# Side-chain swaps in an Fv against an excisionase-family DNA binding domain

The target was the DNA binding domain of an excisionase-family protein from Mycolicibacterium.

Target sequence: MSQDRVRLDAVGDMLTTAQAAKLLGVSQNSIRRYARDGLIPAHKVGKRLLRFRRDDLIRLISKSDKSA

Starting Fv, numbered sequentially along each chain: VH: EVQLLESGGGLVQPGGSLRLSCAASGFTVDEYDMSWVRQAPGKGLEWVSSITVDEDDTYYADSVKGRFTISRDNSKNTLYLQMNSLRAEDTAVYYCARHALDLPNEPPEDDVWGQGTTVTVSS VL: QAVLTQPASLSASPGASASLTCTLRSGINVGFKAIYWYQQKPGSPPQYLLRYLSDSHKQQGSGVPSRFSGSKDASANAGILLISGLQSEDEADYYCMISDDDSDVFGGGTKLTVL

Computed backbone of the complex, before any changes:
């Protein structure tokens, strides 16, 4: 899995909270809550910026589809 | 040691204002999600407001929207709750809380609460 | 319908176990929610006990005895706080909490009596 893979906005495989929200079709605060709860891994850049791996978000979609 | 200390509570008339402070030690307040939670006398816990680590986005319970404002001053390592247009039903002990993210390459951290500050809204 | 429902009270004997439930309303799947638990003794602020999403994503609060544990009952759509080996100091109010959209939501609390 390449960290160079680009989707939207050319940010590679690490998405901002806003980009993750757009990918999953949820609010930004939902993304933050998923991270706080451990539902998706969050990565800090520096002390305050949050990033999310695209593949982890896609895995959440796949997991939800399987339980349906 | 991680600690939170609330202050600024008191007796105020309906329609009045108060500003609550939450001084943080042992961590930097802008590196965590922070929130205010209140408890009316003899009642349960009620979430009031949150501010996010990323973007400083703010969120409010419907009962306080438009009247309360959460903020933080990183130079003083302090979280604030500005409360305007106070009502009798705002009477409560107000707690601040720190919330940790589940970060995969770091040890898990506790949620941390302060000792509370009492707000009484009465004629 | 309340978002979280806890029984108002529960009694159990010293040395026994207590199972405190936190039931989510229909429309919220307990499988996708971390359940946070807090203990509050009279005259004191709430104390964080633990959070539980799954066996692989859970966290015990610092200094919280291992006899406190979290789990879920998916068929009841509920989070569970288990307290084993009950001691008199476990007599307290217990609150559950989840995040729901833009809010944190608390249950009404359960008063645990040890007698």

All structures and binding effects here were computed, not measured.

## VL S99D

VL S99, in CDR-L3, rested against target R33. In the S99D variant, predicted binding was weaker than in the starting design, which remained the baseline.

The aspartate still touched R33 but sat near target D37, so repulsion between the acids probably outweighed any attraction to the arginine. VH E31 also lost its salt bridge to target K47.

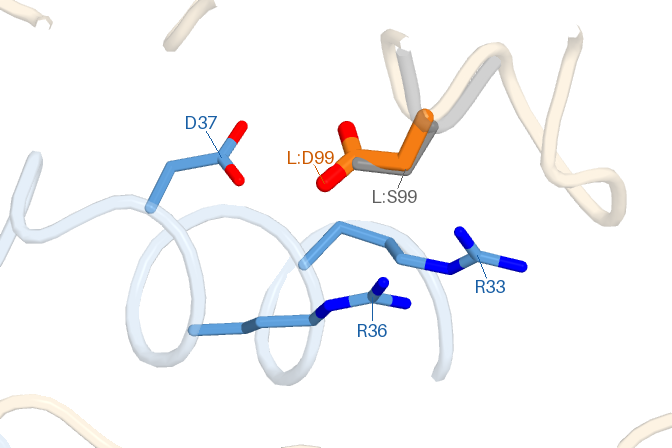
VL S99D beside target R33, R36 and D37, with the old side chain gray, the new one orange and target residues blue. The close-ups each come from a single predicted structure, whose polar contacts are dashed; the text follows the consensus of the predictions, so the two can differ.

## VH D54Y

VH D54, in CDR-H2, hydrogen-bonded to target T17, formed a salt bridge with R32 and lay against R32 and L50. Relative to the baseline, D54Y was predicted to bind worse.

No reliable bound structure emerged. Tyrosine removed the charge and added a bulky ring, and either could have disrupted this site.

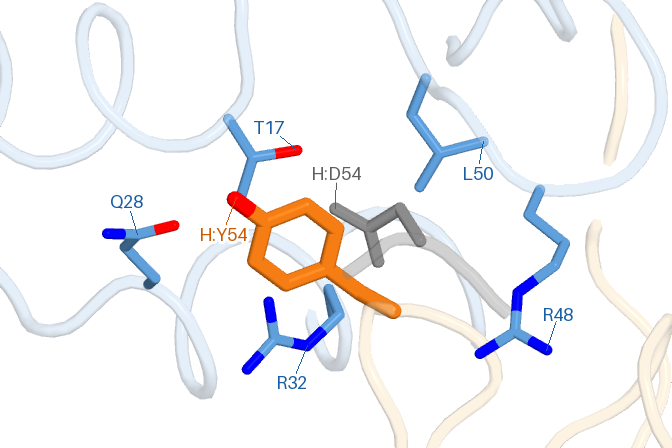
VH D54Y with target T17, R32, R48 and L50.

## VL D104I

VL D104, in CDR-L3, formed salt bridges with target R33 and R36. Swapping it for isoleucine appeared detrimental to modelled binding.

The complex was too uncertain to read contacts from, but a hydrocarbon side chain presumably left those arginines without their counter-charge.

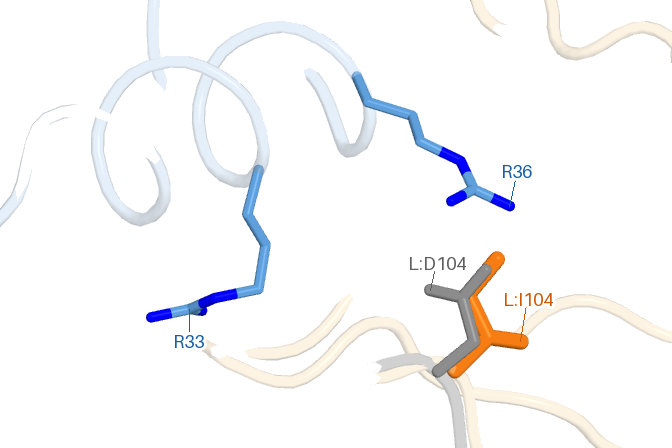
VL D104I with target R33 and R36.

## VH Y59H

VH Y59, in CDR-H2, leaned on target N29 and hydrogen-bonded to R32. With the binder carrying Y59H, its expected affinity fell.

This variant could not be placed on the target with confidence. Histidine may have been a poor neighbour for R32, though no contacts were available to check that.

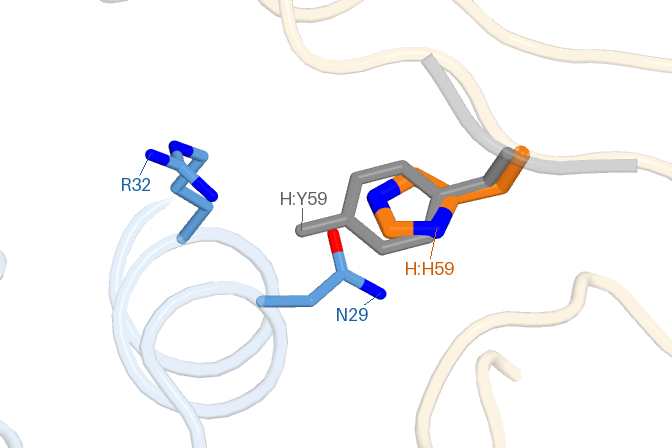
VH Y59H with target N29 and R32.

## VH A100G

VH A100, in CDR-H3, only grazed target R36. Swapping it for glycine kept predicted affinity about the same, and the baseline stayed.

Glycine grazed R36 too, suggesting that the methyl group contributed little. Changes elsewhere may have cancelled out: for example, VH D33 gained a salt bridge to target R32 while VH E31 lost its bonds to target K44 and K47.

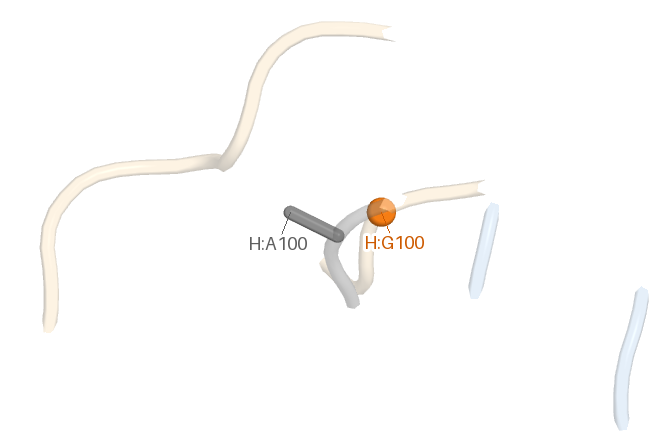
VH A100G, with no target residue near enough to draw.

## VH V53M

VH V53, in CDR-H2, sat against target R48 and L50, with its backbone hydrogen-bonded to R48. Set against the baseline, V53M showed superior computed binding and became the new baseline.

Methionine kept those contacts and also reached target K44. Its longer, flexible side chain probably covered more of the nonpolar surface offered by leucine and the stems of lysine and arginine. Elsewhere, VL F32 picked up target S64, while VH E31 lost its bonds to target K44 and K47, and VH L101 its packing against target R36.

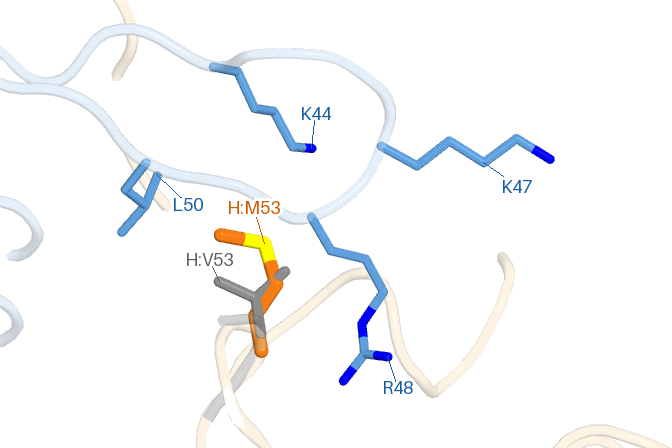
VH V53M with target K44, K47, R48 and L50.

## VL D104E

VL D104 still paired with target R33 and R36. In the D104E variant, modelled binding was about as strong as in the baseline, so aspartate stayed.

Glutamate bridged only to R36. Taken with the isoleucine result, this suggested that a negative charge mattered more here than engaging both arginines.

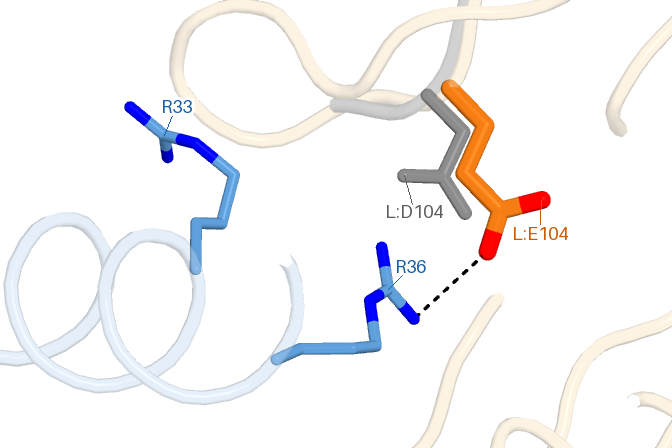
VL D104E with target R33 and R36.

## VH D54E

VH D54 still contacted target T17, R32 and L50. Relative to the baseline, D54E was predicted to bind better, and it was carried forward with V53M.

Glutamate preserved the T17 hydrogen bond, the R32 salt bridge and the packing, then added contact with target L49 and a hydrogen bond to the L50 backbone. The extra methylene likely supplied reach while keeping the charge that tyrosine had removed.

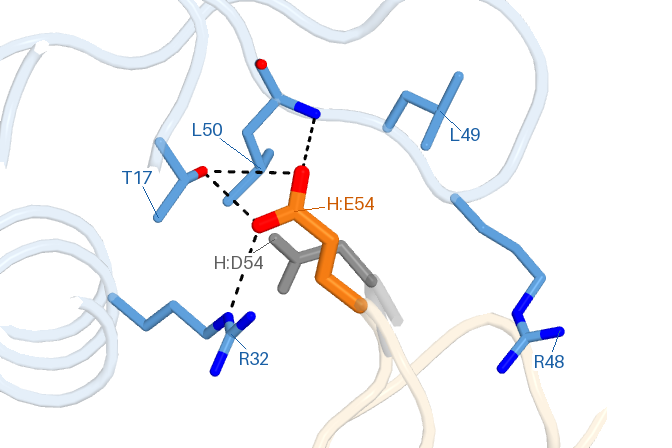
VH D54E with target T17, R32, L49 and L50.

## VL S99G

In this baseline, VL S99 touched target R33 and hydrogen-bonded to D37. S99G appeared inconsequential for predicted binding and was not kept.

Glycine only brushed R33, but the VL D101 backbone gained a hydrogen bond to that arginine, perhaps compensating. Losing the hydroxyl seemed easier to tolerate than placing an acid near D37.

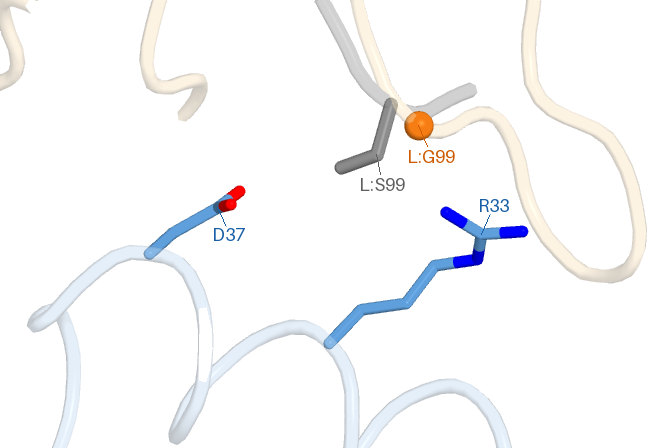
VL S99G with target R33 and D37.

## VL H57N

VL H57, in CDR-L2, made only glancing contact with target G38. With H57N in the binder, expected affinity held roughly steady, and histidine stayed.

Asparagine hydrogen-bonded to the G38 backbone. A bond at the edge of an interface often just replaces one to water, which may explain the lack of gain.

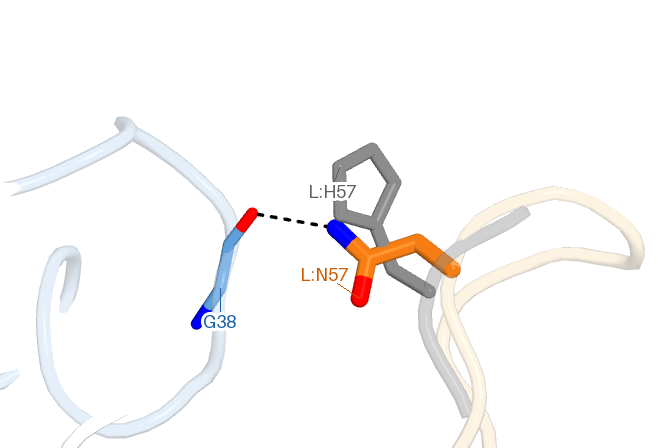
VL H57N with target G38.

## VH D102P

VH D102, in CDR-H3, by now scarcely reached target A35. Swapping it for proline raised computed affinity, and D102P joined the baseline.

Proline nestled against target R36. Its ring may also have stiffened the loop in a shape suited to binding, at the small price of an acid that had no salt bridge to the target.

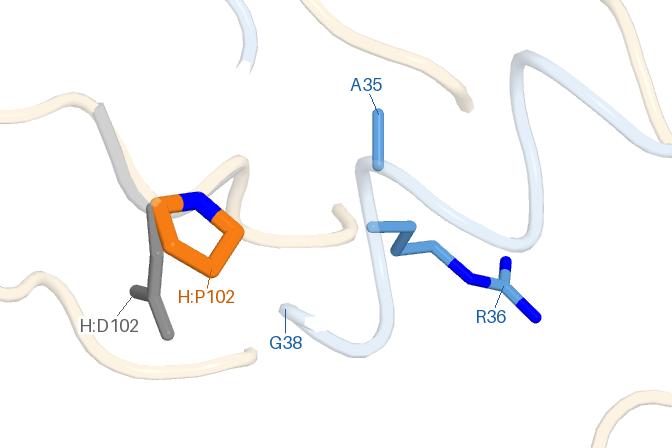
VH D102P with target A35, R36 and G38.

## VL Y36N

VL Y36, in CDR-L1, hydrogen-bonded to target D37 and the backbone of target R36. Set against the baseline, Y36N was essentially indistinguishable in predicted binding and was left out.

Asparagine made no lasting target contact. New hydrogen bonds from the VL A34 backbone to D37 and from VL S99 to R36 may have covered the loss.

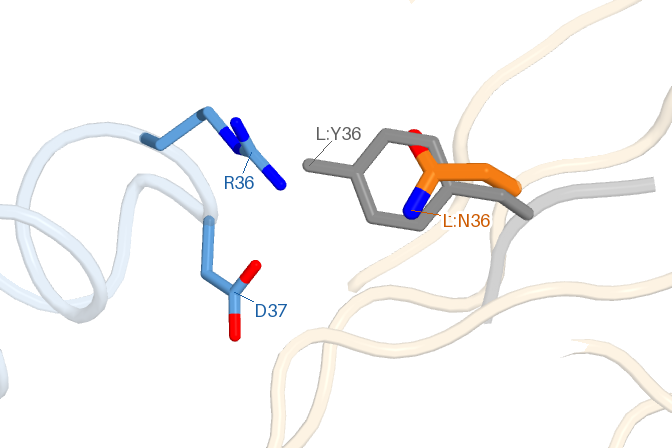
VL Y36N with target R36 and D37.

## VL S103D

VL S103, in CDR-L3, hydrogen-bonded to target R33 through its backbone. In the S103D variant, modelled binding roughly matched the baseline, which kept serine.

The backbone bond persisted and no salt bridge formed, so the added charge apparently found no use.

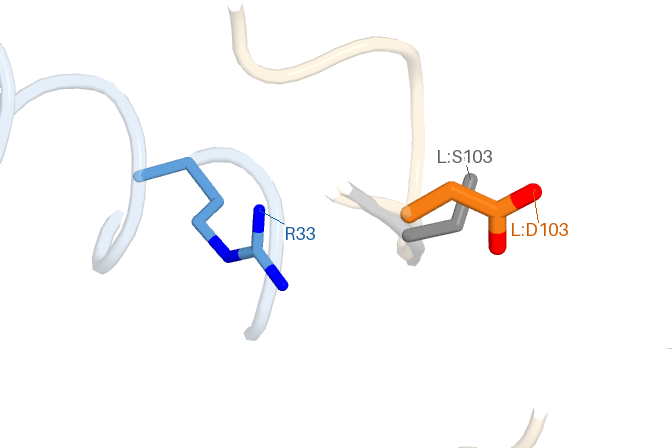
VL S103D with target R33.

## VH Y59T

VH Y59 now lay against target N29 without its earlier hydrogen bond to R32. Relative to the baseline, Y59T was predicted to bind about equally and was not adopted.

Threonine kept the N29 contact while hydrogen bonds shuffled elsewhere: VL S99 switched from target R33 to D37, VL D102 switched from target N29 to S27, and VH H99 lost its bond to target R36. The ring seemed dispensable here. Histidine had been tried on a different baseline, so its poorer result could reflect the residue or the context.

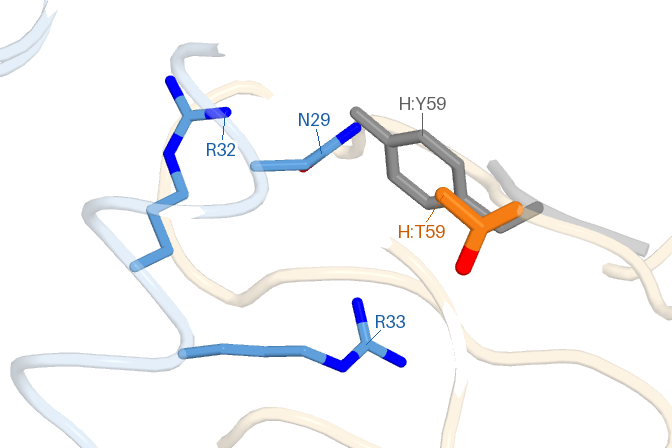
VH Y59T with target N29, R32 and R33.

## VH D30I

VH D30, in CDR-H1, held target R48 through packing, a backbone hydrogen bond and a salt bridge. The isoleucine swap left computed affinity about unchanged, and the baseline stood.

Only the salt bridge disappeared. It may have been expendable because VH D56 also paired with R48.

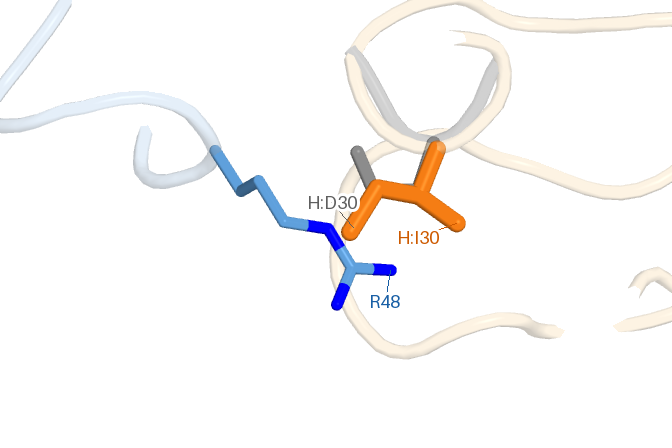
VH D30I with target R48.

## VH V53M, D54E and D102P together

The best design carried these three swaps and was predicted to bind far better than the start, with a confidently modelled interface.

Its sequence: VH: EVQLLESGGGLVQPGGSLRLSCAASGFTVDEYDMSWVRQAPGKGLEWVSSITMEEDDTYYADSVKGRFTISRDNSKNTLYLQMNSLRAEDTAVYYCARHALPLPNEPPEDDVWGQGTTVTVSS VL: QAVLTQPASLSASPGASASLTCTLRSGINVGFKAIYWYQQKPGSPPQYLLRYLSDSHKQQGSGVPSRFSGSKDASANAGILLISGLQSEDEADYYCMISDDDSDVFGGGTKLTVL

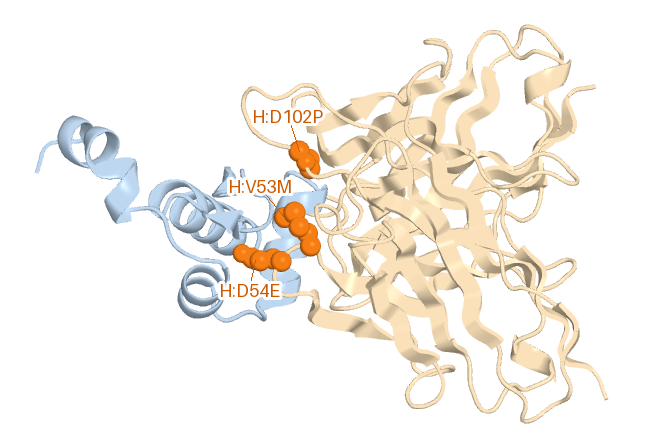
The final complex, with the target pale blue, the binder pale orange and VH M53, E54 and P102 as orange spheres.

## What this target wanted from a binder

The predictions favored well-placed acids facing the target's arginines: glutamate at VH 54, reaching R32, T17 and the L50 backbone, and either aspartate or glutamate at VL 104, paired with R36. They also favored nonpolar packing against basic residues, with methionine at VH 53 across target K44, R48 and L50, and proline at VH 102 against target R36.

They disfavored tyrosine at VH 54, isoleucine at VL 104, aspartate at VL 99 beside target D37 and, in the starting context, histidine at VH 59. The swaps tried at VH 30 and 100 and at VL 36, 57 and 103 made little predicted difference. Even against this arginine-rich surface, extra negative charge was not enough, and where an acid sat seemed to decide its value.